# Mutations in a nanobody against the type III effector Maj

Target, type III effector Maj (possibly one domain of it): MAAIEKQYLYTPKAFSCGKVASPADKNQGSAKLFSFAKLNKLSKDTTLQCFGRYYREDVLKNPSGADHGNIRNFMEFGWDGVSFPDGLALKEK

Starting binder, a nanobody numbered sequentially from its first residue: QVQLVETGGGLVQPGGSLKLSCAASGSTSGINLMGWYRQAPGKQRELVATMVNDVPFYSEDSVKGRFTISRDNAKNTVYLQMNSLKPEDTAVYYCNANDRLRGGYQYWGQGTQVTVSS

Computed backbone of the complex, before any changes:
């Protein structure tokens, strides 16, 4: 995440992913990562891999879990389920 | 078309080091991601590390502490420095690239074998 902020200007932004809606003061790690992936046109699968062990360990190894709602909803709904009504949380410097 | 060629695999003793290289050639202007996956026998292919422009991502903290991804933009080449290798690192390592100008199309190399064994 620190490397992202070296190249991008971050502004807190509300977003939704599937059934999870996050205001601008919540889940901003996911807001940053989704914004980064959308700007770089990453696939659904590549984007999931960028969540690292949160996806690979916490979500995949616990498919009935309720943690990481944005990751779990992104798995189900993909990019079609991601919305930033006030624009992405990242801008290229 | 983009072609990815991996080099640097081989046999190494536990605790040893290897440096993998992956060179991209062809129509590379859209490549904004290059990275490494691995697949051990009987396992699913998993991300090891990837570089999206200048932003590195690692699969987990134990990989991050032992492996370092880097790139040379002038050569369209990504490297994976692997230190403190363990038998569980034994796998075929695949280079992967994303082409943002082609809707995020994924390219894969043929793979290079890394074997960590006494």
């Amino acid at each position: 995440m620190a490397a992202i902020e070296k190249q991008y200007l971050y502004t807190p932004k509300a977003f939704s992913c599937g059934k999870v809606a996050s205001p601008a003061d919540k889940n901003q790690g996911s807001a940053k990562l989704f914004s980064f992936a959308k700007l770089n046109k990453l696939s659904k699968d590549t984007t999931l891999q960028c969540f690292g062990r949160y996806y690979r360990e916490d979500v995949l190894k616990n498919p009935s879990g309720a943690d990481h709602g944005n990751i779990r909803n992104f798995m189900e709904f993909g990019w079609d389920g991601v919305s930033f009504p006030d624009g992405l949380a990242l801008k290229e410097k | 078309q983009v072609q990815l060629v991996e080099t640097g695999g081989g046999l190494v003793q536990p605790g040893g080091s290897l440096k993998l290289s992956c060179a991209a050639s062809g129509s590379t202007s859209g490549i904004n991601l290059m990275g490494w996956y691995r697949q051990a026998p009987g396992k699913q292919r998993e991300l090891v590390a990837t570089m999206v422009n200048d932003v590195p991502f690692y699969s987990e903290d134990s990989v991050k502490g032992r492996f370092t991804i880097s790139r040379d933009n002038a050569k369209n080449t990504v490297y994976l420095q692997m230190n403190s290798l363990k038998p569980e690192d034994t796998a075929v390592y695949y280079c992967n690239a994303n082409d943002r100008l082609r809707g995020g199309y994924q390219y894969w190399g043929q793979g290079t074998q890394v074997t960590v064994s006494s």

All structures and effects described here are computed, each effect by comparing the interfaces a structure prediction model proposes; nothing was measured.

## F to V at position 57

F to V at position 57 in the binder, when compared with the parent, produces looser predicted binding. The residue sits in CDR2. Neither the parent, here the starting binder, nor the candidate is placed with confidence on the target, so no contacts can explain the result. Valine stays greasy but is much smaller than phenylalanine, and may fill too little space. The parent is kept.

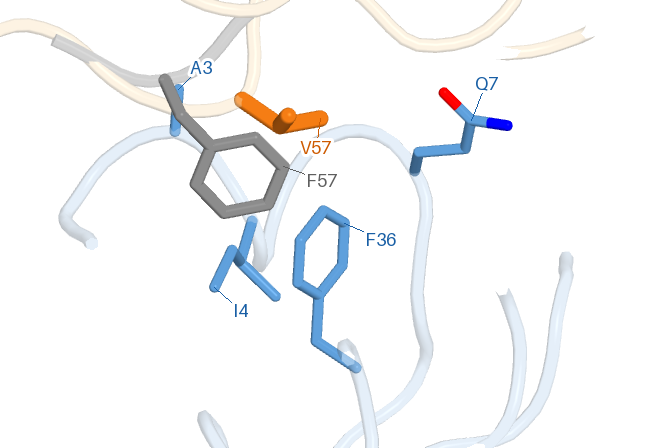
F to V at position 57, with the old binder laid onto the new pose: old side chain gray, new one orange, and target residues A3, I4, Q7 and F36 blue. In every panel, a dashed line is a polar contact in that particular model; the discussion ignores those that don't recur across predictions.

## V to I at position 52, F to V at position 57 and N to R at position 98

The variant with V to I at position 52, F to V at position 57 and N to R at position 98 shows reduced predicted binding to the target. The first two positions lie in CDR2, the third in CDR3. Again no reliable contacts exist before or after. The valine at 57 also fared worse alone and may contribute here, but the shares of the isoleucine and the charged arginine cannot be separated. The parent is unchanged.

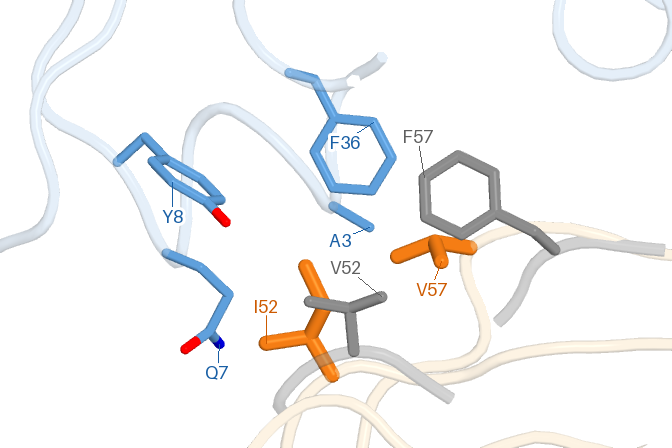
V to I at position 52 and F to V at position 57, with the old binder laid onto the new pose and target residues A3, Q7, Y8 and F36.

## N to Y at position 53

The complex between the target and the variant with N to Y at position 53 is predicted to bind less tightly than the parent. This CDR2 mutation exchanges a small polar side chain for a large aromatic one. With both poses uncertain, the contacts are silent on the cause; the added bulk may be hard to accommodate. The parent stays in place.

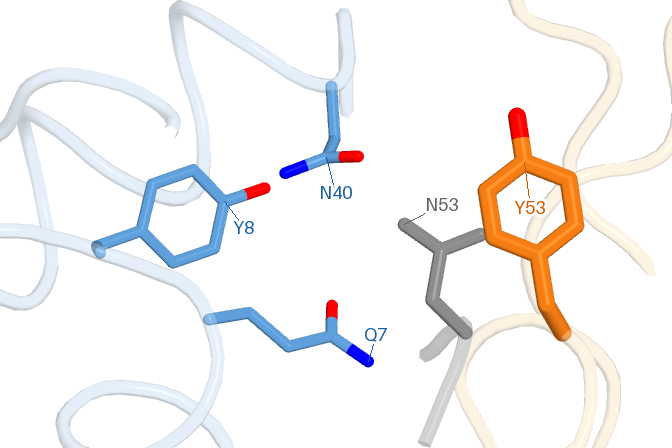
N to Y at position 53, with target residues Q7, Y8 and N40.

## S to Q at position 59

Following S to Q at position 59, this binder is expected to bind the target about as tightly as the parent. The position is near the end of CDR2. Glutamine is longer than serine but also polar and uncharged, which may be why little changes, though neither model offers a dependable contact to check. The candidate is not carried forward.

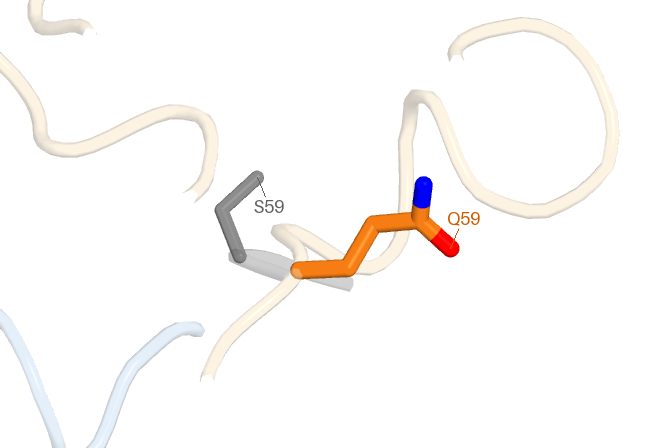
S to Q at position 59, with the old binder laid onto the new pose; no target residue is close enough to be drawn.

## F to Q at position 57

If F to Q at position 57 goes ahead, the parent is expected to be the better binder of the target. Glutamine swaps a greasy aromatic ring for a polar amide. The poses remain too uncertain to show what is lost, but the polarity probably suits this part of CDR2 poorly. The parent is retained.

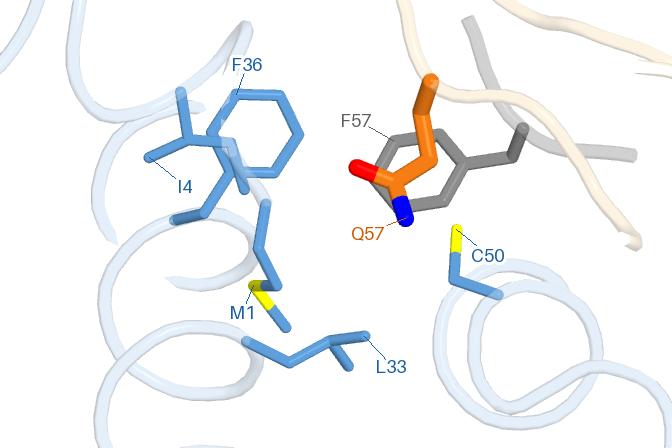
F to Q at position 57, with target residues M1, I4, L33, F36 and C50.

## N to L at position 32

N to L at position 32 in the binder, when compared with the parent, produces looser predicted binding. In CDR1, leucine removes the amide and with it any side-chain hydrogen bond. That loss may matter, although no trustworthy contact in either model demonstrates it. The parent remains the starting binder.

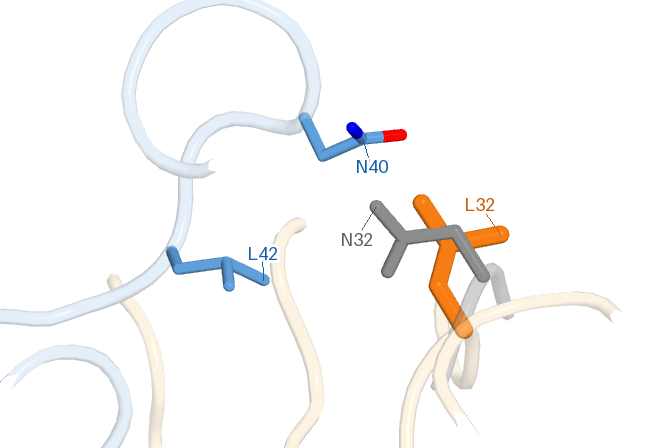
N to L at position 32, with target residues N40 and L42.

## V to I at position 55, P to L at position 56 and R to K at position 100

The variant with V to I at position 55, P to L at position 56 and R to K at position 100 shows improved predicted binding to the target. The model now places the binder confidently. In CDR2, I55 lies against the target's A3, I4, Q7 and Y8, while L56 only grazes A3. In CDR3, K100 rests along the target's K41. Isoleucine's extra greasy surface may help, but the three mutations came together and none can be credited alone. This candidate becomes the parent.

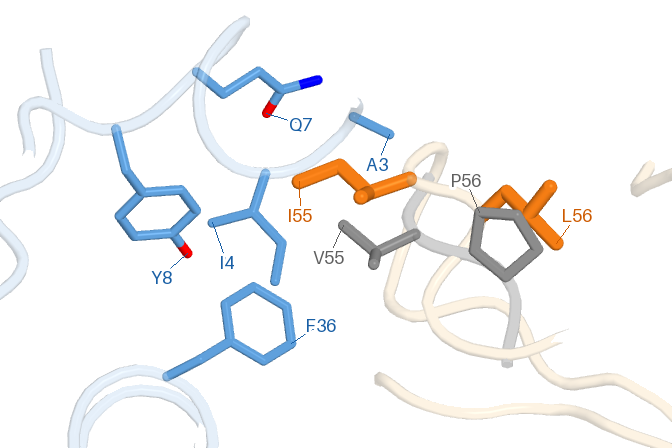
V to I at position 55 and P to L at position 56, with target residues A3, I4, Q7, Y8 and F36.

## I to L at position 55, F to W at position 57 and Y to R at position 58

The complex between the target and the variant with I to L at position 55, F to W at position 57 and Y to R at position 58 is predicted to bind far less tightly than the parent. In the parent, I55 covers the target's A3, I4, Q7 and Y8; F57 meets I4, F36, L42 and C50; and Y58 touches C50 and G52. The candidate has no dependable pose. Tryptophan's bulk and arginine's charge are both plausible causes, but nothing here separates them. The parent holds.

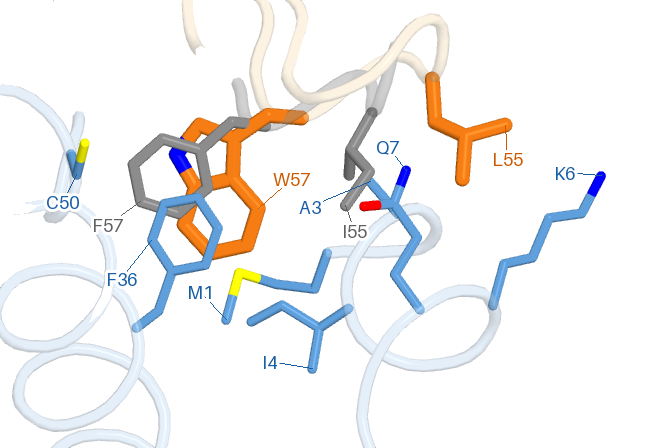
I to L at position 55 and F to W at position 57, with target residues M1, A3, I4, K6, Q7, F36 and C50.

## D to N at position 54, F to S at position 57 and N to S at position 98

Following D to N at position 54, F to S at position 57 and N to S at position 98, this binder is expected to bind the target less tightly. In the parent, D54 hydrogen-bonds to the target's Q7, F57 sits among I4, F36, L42 and C50, and N98 hydrogen-bonds to the backbone of K41 while touching L42. None of these contacts is confidently kept. Serine at 57 is small and polar, a likely handicap against greasy neighbors, but the individual effects are unresolved. The parent is kept.

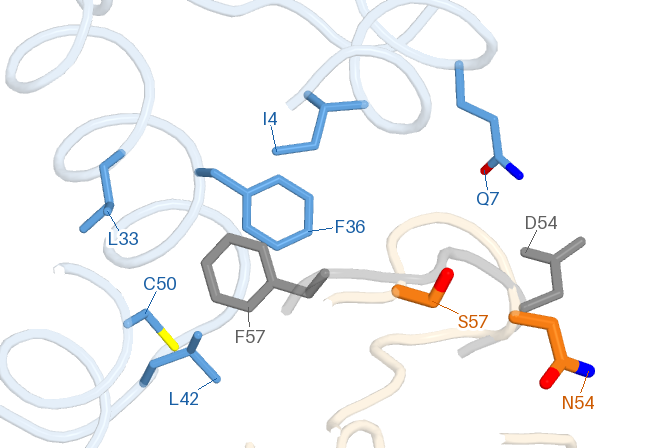
D to N at position 54 and F to S at position 57, with the variant laid onto the earlier design's pose and target residues I4, Q7, L33, F36, L42 and C50.

## F to Y at position 57

If F to Y at position 57 goes ahead, the parent is expected to be the better binder of the target. Tyrosine keeps the ring but adds a polar hydroxyl. F57 is packed against the target's I4, F36, L42 and C50, a mostly greasy setting where that hydroxyl may be unwelcome. The candidate's own pose is uncertain, and the parent stands.

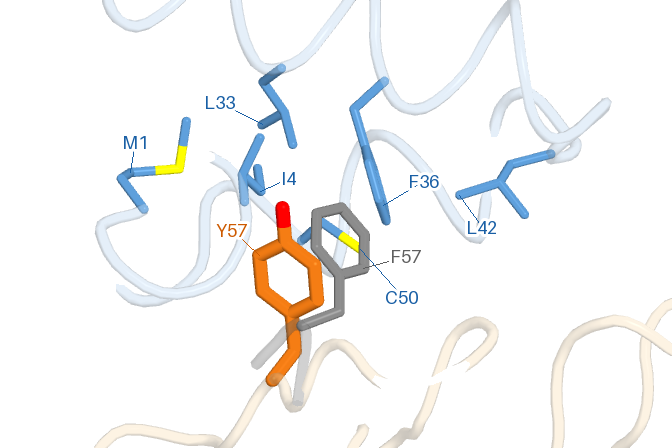
F to Y at position 57, with target residues M1, I4, L33, F36, L42 and C50.

## Y to L at position 58

Y to L at position 58 in the binder, when compared with the parent, produces roughly equivalent predicted binding. Y58 touches the target's C50 and G52; L58 has no lasting contact. The binder's L33, Y37 and L47 also lose contacts, with the target's L42, Q49 and C50 respectively. In exchange, N53 hydrogen-bonds to the target's N40, N98 to the backbone of N40, and K100 to the backbone of L39. These gains may offset the losses. The parent, with Y58, is retained.

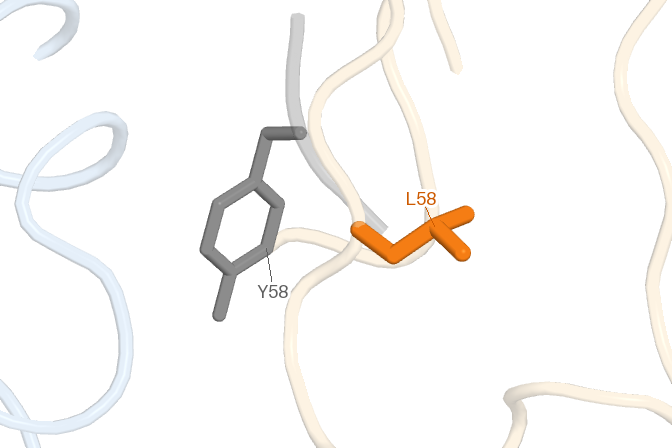
Y to L at position 58, with the old binder laid onto the new pose; no target residue is close enough to be drawn.

## N to D at position 32

The variant with N to D at position 32 shows reduced predicted binding to the target. In the parent, the N32 side chain hydrogen-bonds to the backbone of the target's N40. Aspartate is similar in size but negatively charged, and that charge may be poorly tolerated here. No confident pose shows what replaces the bond. The parent does not change.

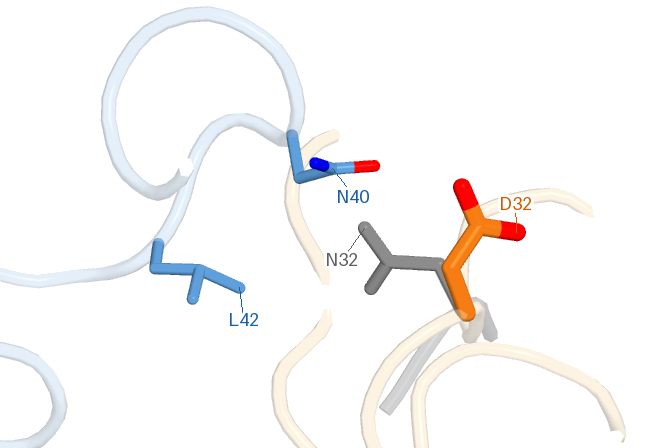
N to D at position 32, with the variant laid onto the earlier design's pose and target residues N40 and L42.

## F to L at position 57

The complex between the target and the variant with F to L at position 57 is predicted to bind much more tightly than the parent. L57 keeps the contacts with the target's F36 and C50 but gives up those with I4 and L42; the binder's V52 now covers L42. Direct contacts alone therefore do not explain so large a gain. Perhaps a smaller side chain that is still fully greasy fits better. This candidate becomes the parent.

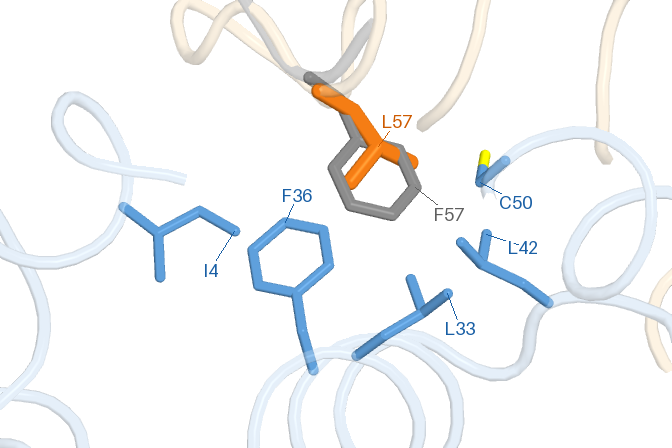
F to L at position 57, with target residues I4, L33, F36, L42 and C50.

## N to G at position 53

Following N to G at position 53, this binder is expected to bind the target about as tightly as the parent. Neither N53 nor G53 holds a lasting contact, so removing the side chain costs little directly. The neighboring D54 loses its hydrogen bond to the target's Q7, yet the prediction barely moves, which suggests that this bond is not decisive. The parent keeps N53.

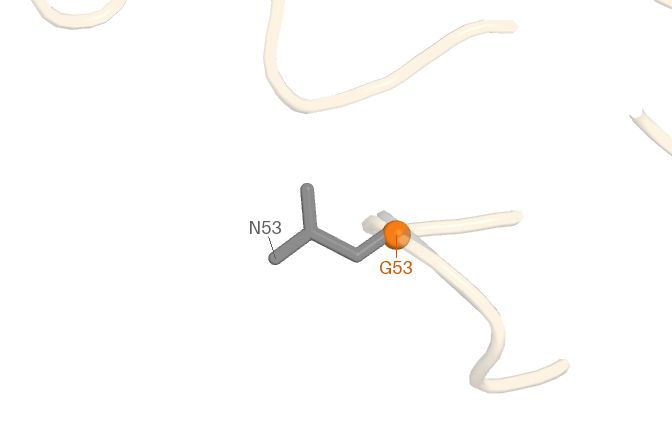
N to G at position 53; no target residue is close enough to be drawn.

## I to Y at position 55, Y to R at position 58 and K to R at position 100

If I to Y at position 55, Y to R at position 58 and K to R at position 100 go ahead, the parent is expected to be by far the better binder of the target. The parent's I55 now reaches the target's F36 as well as A3, I4, Q7 and Y8; Y58 meets C50 and G52, and K100 meets K41. The candidate has no reliable pose. Tyrosine's bulk and polarity at 55 and the charge at 58 may both hurt, while K to R preserves charge. The shares remain unknown, and the parent stays.

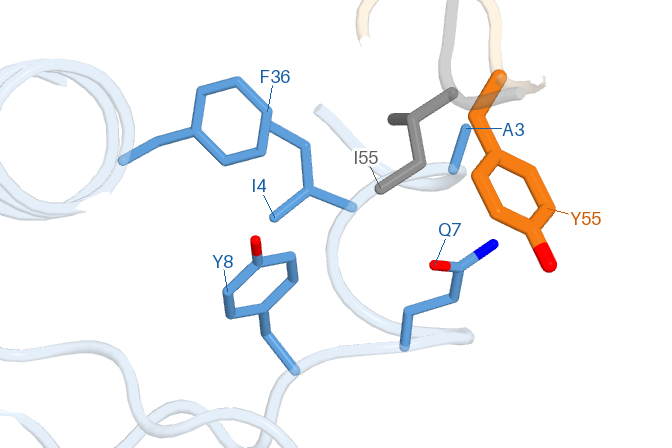
I to Y at position 55, with the variant laid onto the earlier design's pose and target residues A3, I4, Q7, Y8 and F36.

## N to S at position 98

N to S at position 98 in the binder, when compared with the parent, produces tighter predicted binding. N98 hydrogen-bonds to the backbone of the target's K41 and touches L42; S98 has no lasting contact. Elsewhere in CDR3, G104 forms a backbone-to-backbone hydrogen bond with K41, and Q106 hydrogen-bonds to D45. The smaller serine may let the loop settle into these contacts. This candidate becomes the parent.

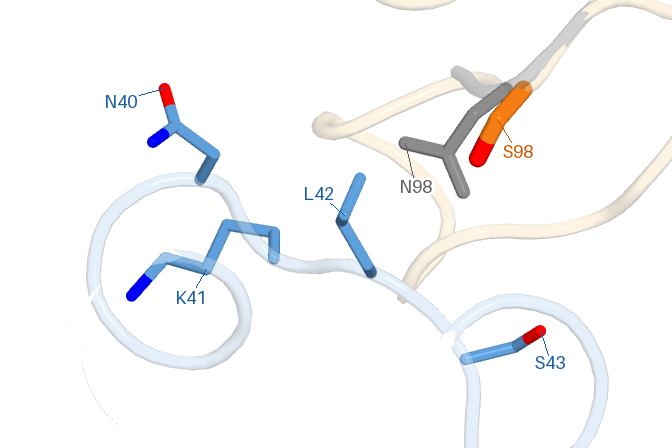
N to S at position 98, with target residues N40, K41, L42 and S43.

## L to R at position 33

The variant with L to R at position 33 shows greatly reduced predicted binding to the target. In CDR1, L33 packs against the target's L42. Arginine puts a positive charge where a greasy contact was, a probable reason for the loss, and the confident pose disappears. The parent is kept.

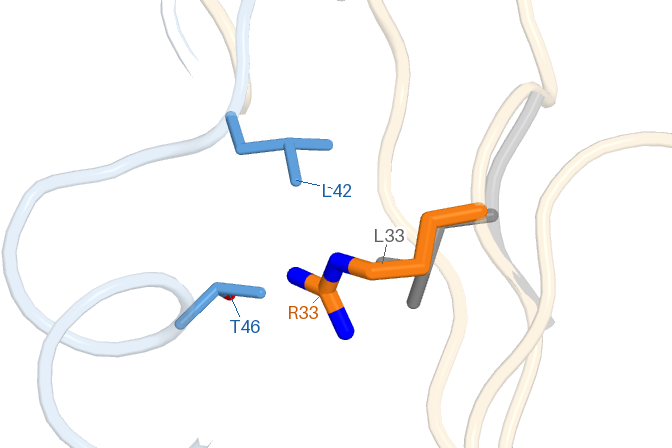
L to R at position 33, with the variant laid onto the earlier design's pose and target residues L42 and T46.

## The final binder

The overall best is the parent left standing, which carries I55, L56, L57, S98 and K100. It is predicted to bind far more tightly than the starting binder.

Final binder: QVQLVETGGGLVQPGGSLKLSCAASGSTSGINLMGWYRQAPGKQRELVATMVNDILLYSEDSVKGRFTISRDNAKNTVYLQMNSLKPEDTAVYYCNASDKLRGGYQYWGQGTQVTVSS

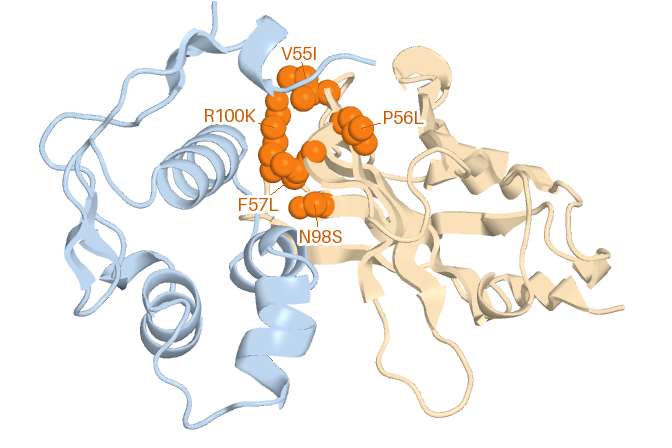
The whole final complex, with the target pale blue, the binder pale orange, and side chains that differ from the starting binder as orange spheres.

## What this target wants from a binder

The predictions favor a greasy CDR2 surface against the target's A3, I4, Y8, F36, L42 and C50. Position 57 is the clearest case: leucine is best, while valine, glutamine and tyrosine each fare worse alone. It seems to want a mid-sized, wholly nonpolar side chain. Isoleucine suits position 55, though its benefit was never isolated, and V52 adds greasy contact.

In CDR1, leucine at 33 is favored over arginine, and position 32 favors asparagine's neutral amide over leucine or aspartate. In CDR3, serine at 98 is favored in the final setting, where G104 and Q106 supply hydrogen bonds. K100 lies along the target's K41, but its own value is unproven.

At the edge, the binder's framework residues E46 and E60 form salt bridges with the target's R56, so negative charge looks suitable there, though neither was varied. Position 58 tolerates leucine; arginine appeared there only in combinations that fared far worse. Positions 53 and 59 accept some changes, but tyrosine at 53 is disfavored. Above all, the predictions advise against placing polar or charged side chains in the greasy center.